The target is the CMP/dCMP-type deaminase domain of mouse tRNA-specific adenosine deaminase 2: QETEKWMEEAMRMAKEALENIEVPVGCLMVYNNEVVGKGRNEVNQTKNATRHAEMVAIDQVLDWCHQHGQSPSTVFEHTVLYVTVEPCIMCAAALRLMKIPLVVYGCQNERFGGCGSVLNIASADL

The starting binder is a nanobody: QVQLVESGGGLVQPGGSLRLSCAASGFLFEFDYLTWVRQAPGKGPEWIADIDRDGNEYRDDSTKGRFTISRDNAKNTLYLQMTSLKPEDTALYYCTALREKRGDYYYLFLYRGPGTQVTVSS

This is the structural model for those sequences.
């Protein structure tokens, strides 16, 4: 349903990054069924790539809040993060401080051809 | 609805010690990771330490040897023992929790308390 829709979009972002020889991480912040932030790491090949993508997405949500006259704390408390790979310890800590209530990551029942192999590559060094 | 409440913060001189406590309204053993995080004014969040469901501890190198995370499931309480405190340890300290549920995807439910202030000053 909506979760599948957003995870497919995050997976598409990760596949595009892989095709451009970037770290294959796709990251979406969704508030009220609207993408209010997107992130990916275009230049970093380290295990910190997930952290960068999530931080980029957070910055975009802040810009969205500013443009729409919305309180960032209120928006984050009702935002779900969809990401292709498990967040690192530091990123998870930042997400908890922002009071984001839910992170959804990974795909089930995928042999490579979907998100499974991409997630395995991105998460192998974690 | 899970609630986390920190206590034990306060004003302490450099070199001093404090023990922070975090009481949970739900059962601590239901969480996959329990974590102490701090945030100083004008700085980003800083991960300090976590403890997983099996009791394995993971700590940041910058506070290693000075800060110890522990939990008491019988008292439903998470602890952070802090020693050799420095002015740069001044921050709001949060107790946080994470529970993972597997379904069609992995779902990480995230929880945070209101925080307890630690001020290290002469």

Residues are numbered sequentially along each chain, with no antibody scheme. All structures and binding outcomes here are computed, and none has been measured.

The site has two main parts. On a target helix, Leu97 meets the binder's framework, while Arg96 hydrogen-bonds to binder Thr35 and Thr96. Alongside it runs a target strand, where Tyr105, Val103 and the adjoining Pro101 form backbone hydrogen bonds with Tyr106, Leu108 and Leu110 of the binder's CDR3 loop. Each mutant is made from, and compared with, the best design so far, called the baseline.

With A97E in CDR3, computed binding goes down sharply. Binder Ala97 only grazes target Arg96, so a glutamate might seem well placed for a salt bridge, yet the mutant has no reliable docked position. Possibly this spot cannot house a larger, charged side chain.

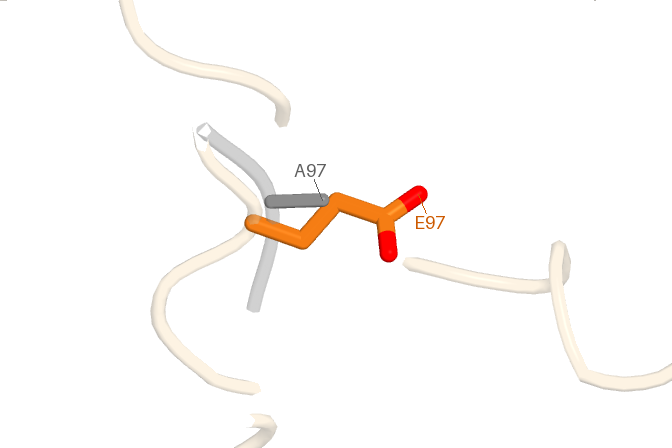
A97E, with the old side chain gray and the new one orange; target residues, blue in these close-ups, are too distant to appear here. Dashes in these pictures mark polar contacts in a single prediction; the text counts only contacts that most of the models share.

The mutant Y107E/L108S/F109L is expected to be a far weaker binder. The original side chains cover target Thr3, Pro87 and the strand from Leu102 to Tyr105, and their replacements cannot be placed with confidence. Stripping so much nonpolar surface may undermine the strand pairing, though no single swap can be blamed.

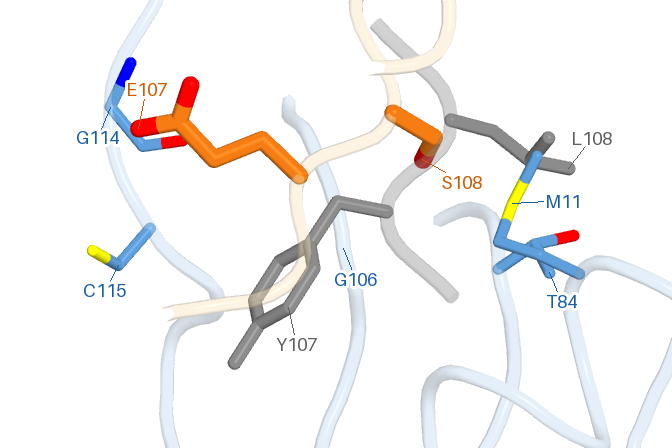
L108S and Y107E, with target Met11, Thr84, Gly106, Gly114 and Cys115.

L110D is predicted to impair binding severely. Binder Leu110 rests against target Leu95 and Arg96 while its backbone bonds to Pro101. With aspartate, no dependable complex emerges. Despite the nearby arginine, this spot seems to need a hydrophobic side chain, since burying a carboxylate means shedding its water.

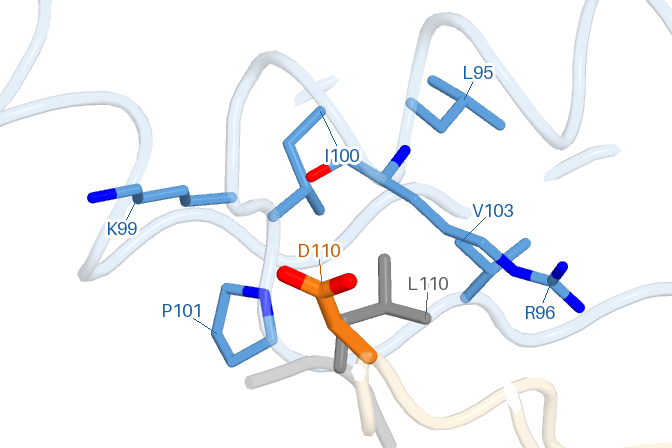
L110D among target Leu95, Arg96, Lys99, Ile100, Pro101 and Val103.

Under F31D/R102S/Y107E, the modelled interface deteriorates. Binder positions 31 and 102 make no lasting contact before or after. Binder Tyr107 spans target Thr3, Leu102 and Val104, whereas glutamate reaches only Leu102. Lost aromatic cover is a plausible cause, although the other swaps could act through loop shape.

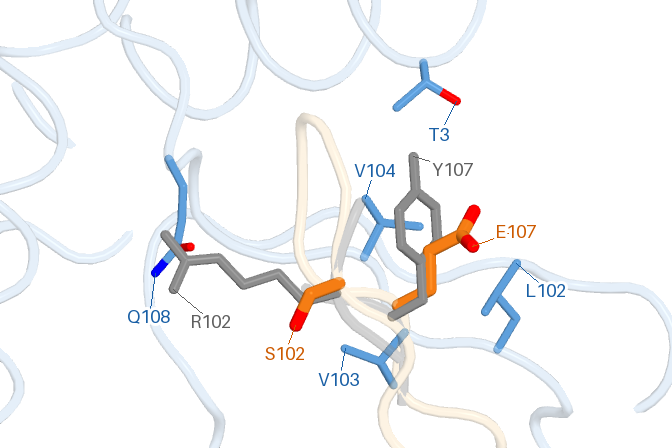
Y107E and R102S, with target Thr3, Leu102, Val103, Val104 and Gln108.

D104R is predicted to improve binding slightly. The binder's aspartate brushes target Cys107 and Gln108, while the arginine lies lightly against Glu4. A positive charge near that acidic helix residue probably helps, even with so little direct contact. This mutant becomes the baseline.

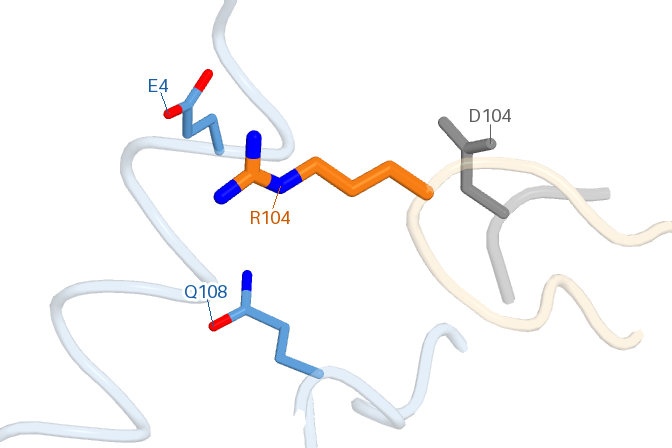
D104R, with target Glu4 and Gln108.

With L98E/L108S/F109L, computed binding goes up. Binder position 98 trades a hydrophobic contact with target Val118 for a salt bridge to Arg96. Binder Ser108 gives up the leucine's packing against target Val103, Tyr105 and Val118 but keeps the backbone bond to Val103, and binder Leu109 still touches target Leu102. The salt bridge is a plausible source of the gain, but the swaps are not tested separately. All three join the baseline. Two of them also appeared in Y107E/L108S/F109L, a reminder that a group's outcome need not apply to each member.

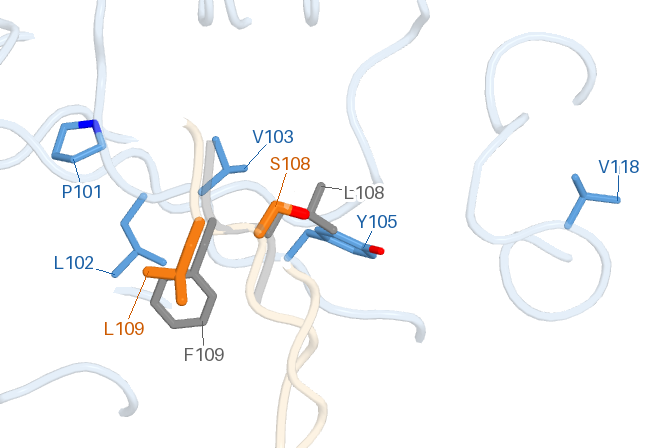
L108S and F109L beside target Pro101, Leu102, Val103, Tyr105 and Val118.

The R104N mutant is predicted to bind much more weakly. In the current baseline, binder Arg104 forms a salt bridge with target Glu4, which short, neutral asparagine cannot make, and the mutant's placement becomes uncertain. That loss does not fully explain the size of the drop, since aspartate was only slightly behind arginine in the earlier background.

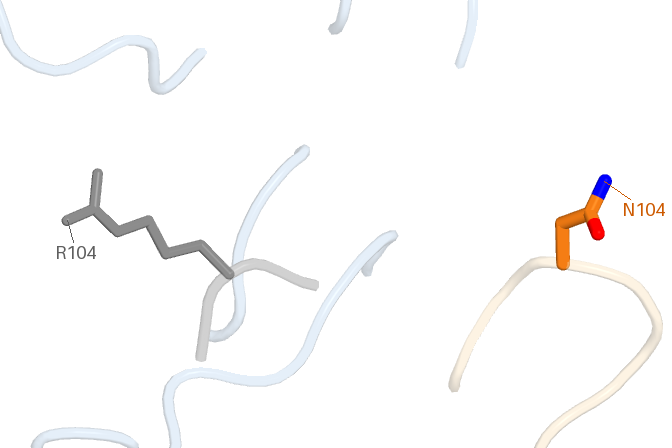
R104N, with no target residue near enough to draw.

E98Y sends computed binding steeply down. The binder's new tyrosine lies against target Arg96 and Cys115, but the salt bridge to Arg96 disappears, as does the hydrogen bond from binder Thr96. Added contacts from binder Tyr33 to target Gly114 and Cys115 do not compensate. Target Arg96 appears better served by an opposite charge than by a bulky ring.

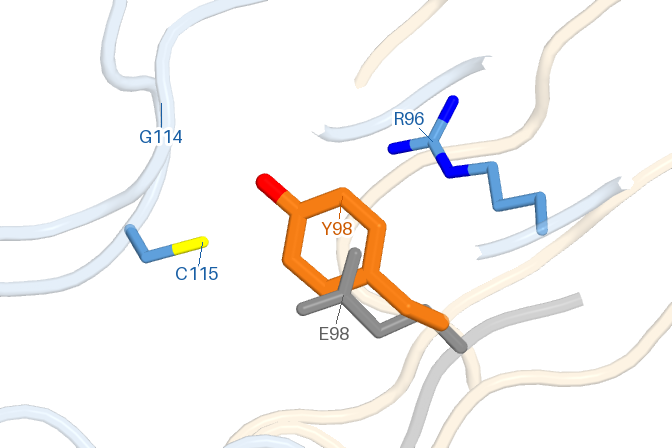
E98Y, with target Arg96, Gly114 and Cys115.

T96A leaves computed binding about level. The binder's alanine still touches target Arg96, but the hydrogen bonds to it from binder positions 96 and 35 are gone. Meanwhile, binder Tyr33 gains contact with target Arg111 and Phe112. Either those hydrogen bonds are worth little or the new contacts offset them. The baseline keeps threonine.

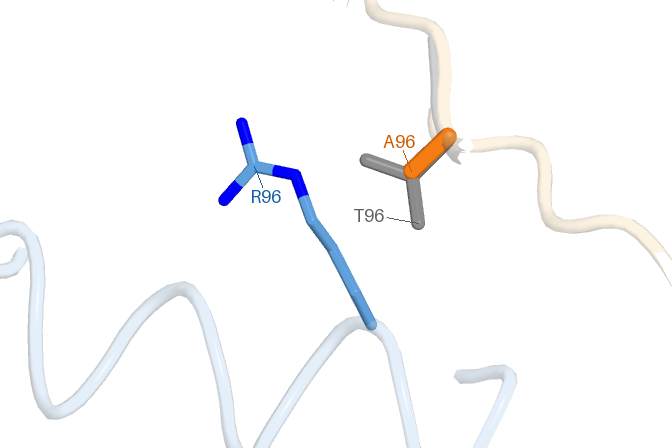
T96A next to target Arg96.

With L110I, the modelled interface is about as good as before. Isoleucine keeps the backbone bond to target Pro101 and loses the packing against Arg96, while elsewhere binder Asp50 gains a salt bridge to target Arg111. Read alongside L110D, this suggests that hydrophobic character matters more than exact branching. Leucine stays.

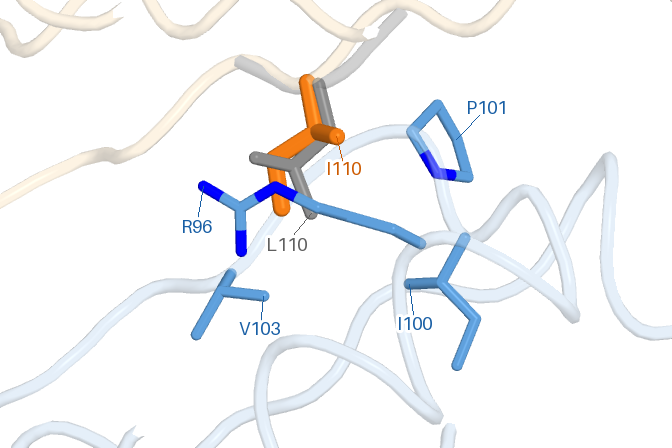
L110I, with target Arg96, Ile100, Pro101 and Val103.

The E100R mutant is expected to be a slightly stronger binder. Binder Glu100 sits near target Glu86, and arginine turns this like-charge pairing into a salt bridge. It also comes close to the positive target Arg111, which may be why the gain is small. The swap enters the baseline.

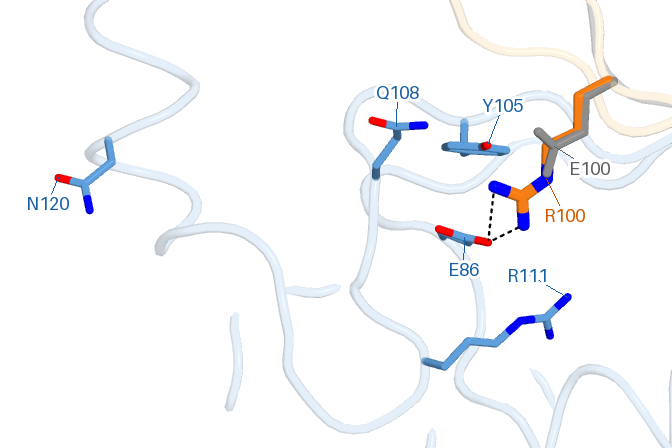
E100R among target Glu86, Tyr105, Gln108, Arg111 and Asn120.

S108R is predicted to impair binding. The new arginine keeps the backbone bond to target Val103, leans on Tyr105 and forms a salt bridge with Glu86. However, binder Arg100 loses its own bridge to that glutamate, and binder Tyr106 loses contact with target Gly106. The two arginines probably compete for one partner, crowding positive charge without adding a bridge.

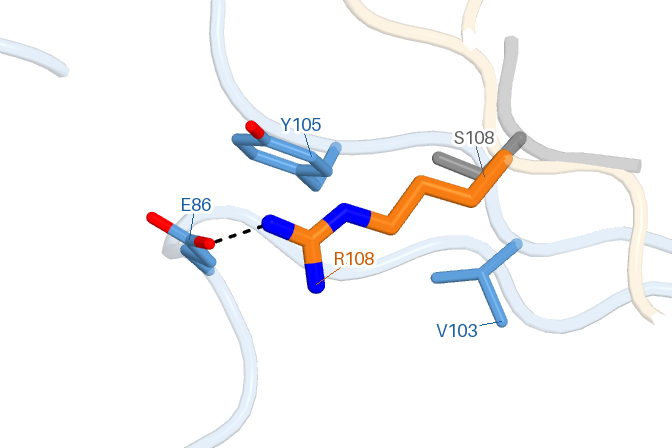
S108R, with target Glu86, Val103 and Tyr105.

Y33E, in CDR1, makes no clear difference to computed binding. The binder exchanges tyrosine packing against target Arg111 for a salt bridge with Arg96, while the bridge from binder Arg100 to target Glu86 is lost. Gain and loss may cancel, and target Arg96 already has an acidic partner in binder Glu98. The swap is not carried forward.

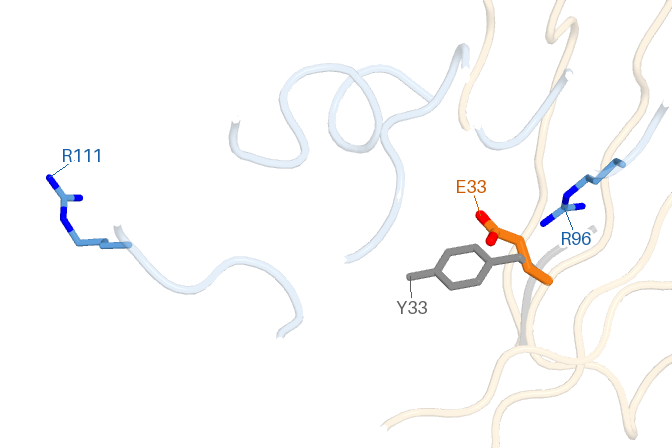
Y33E, with target Arg96 and Arg111.

The mutant Y33T/R104K/L110F is predicted to bind more weakly. Binder Thr33 loses the tyrosine's contact with target Arg111, and binder Lys104 keeps the bridge to target Glu4 without arginine's packing. Binder Phe110 touches more than leucine does, reaching target Leu95, Val103 and Cys115 as well as Arg96. The bridge to target Glu86 also disappears. The cause cannot be assigned to one swap, but the ring's wider contacts do not make up the difference.

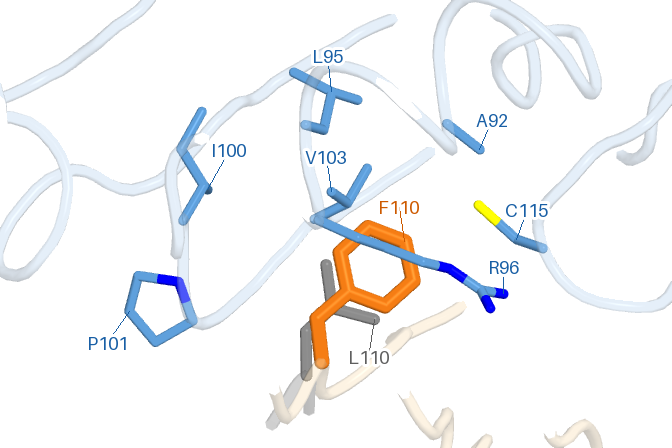
L110F among target Ala92, Leu95, Arg96, Ile100, Pro101, Val103 and Cys115.

With T35Y/E98W/S108V, the modelled interface deteriorates badly. In the baseline, binder Thr35 hydrogen-bonds to target Arg96, binder Glu98 bridges target Arg96 and Arg111, and binder Ser108 pairs with target Val103. The mutant has no trustworthy arrangement to compare. Losing the acid and adding large rings near Arg96 would echo E98Y, although the valine may also contribute.

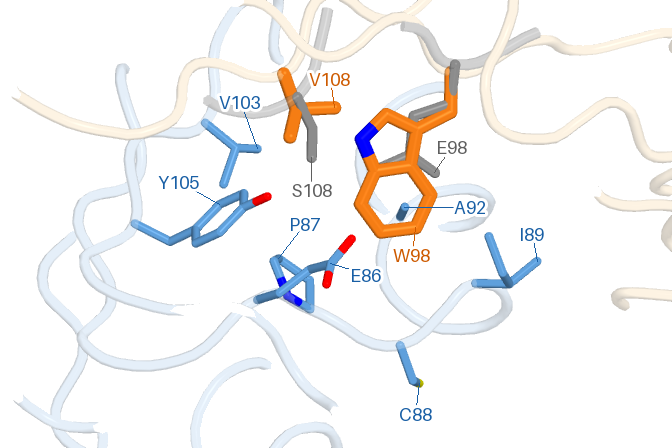
E98W and S108V, with target Glu86, Pro87, Cys88, Ile89, Ala92, Val103 and Tyr105.

L109F restores the starting residue, and computed binding is essentially unchanged. Both side chains lie against target Leu102, so either seems adequate. This suggests that the earlier gain from L98E/L108S/F109L owed little to position 109. The baseline retains leucine.

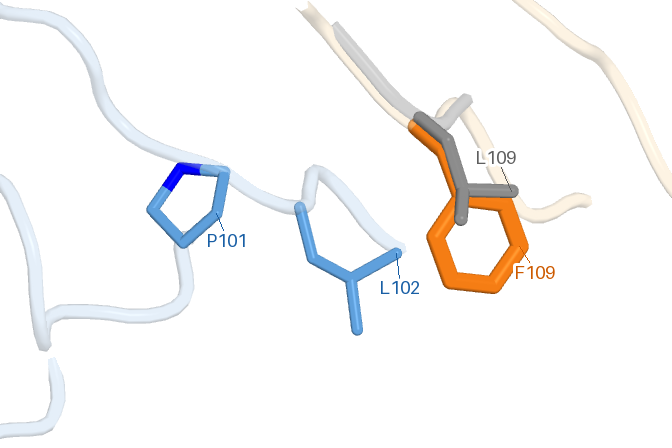
L109F beside target Pro101 and Leu102.

The best design overall carries L98E/E100R/D104R/L108S/F109L. Its interface is modelled with confidence, and it is predicted to bind far more tightly than the starting nanobody.

Its sequence is: QVQLVESGGGLVQPGGSLRLSCAASGFLFEFDYLTWVRQAPGKGPEWIADIDRDGNEYRDDSTKGRFTISRDNAKNTLYLQMTSLKPEDTALYYCTAERRKRGRYYYSLLYRGPGTQVTVSS

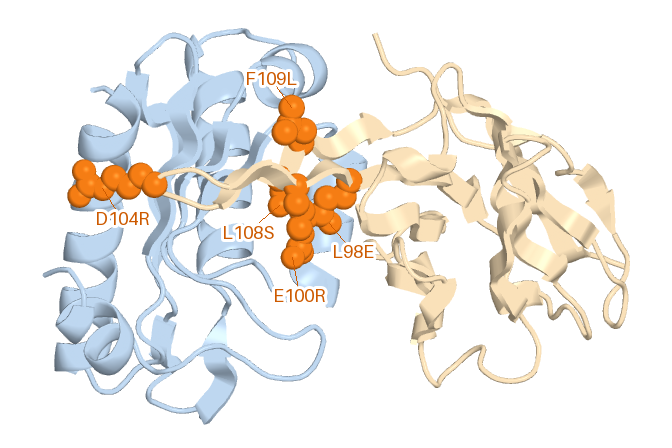
The final complex, with the target pale blue, the binder pale orange and the side chains that differ from the start as orange spheres.

Against this target, the predictions favor a CDR3 that pairs with the target strand through the backbones of binder positions 106, 108 and 110, while framework residues Val37, Pro45 and Tyr94 surround target Leu97. Binder Tyr105 and Tyr107 supply aromatic cover, position 109 accepts leucine or phenylalanine, and position 110 suits leucine or isoleucine. Serine suffices at 108 in the final background.

Around this core, the predictions favor matched charges: glutamate at binder 98 for target Arg96 and Arg111, arginine at binder 100 for target Glu86, and arginine at binder 104 for target Glu4. On the binder, they disfavor an acid at 97 or 110, and probably at 107, as well as an aromatic ring at 98, asparagine at 104, and an arginine at 108 when Arg100 already pairs with target Glu86.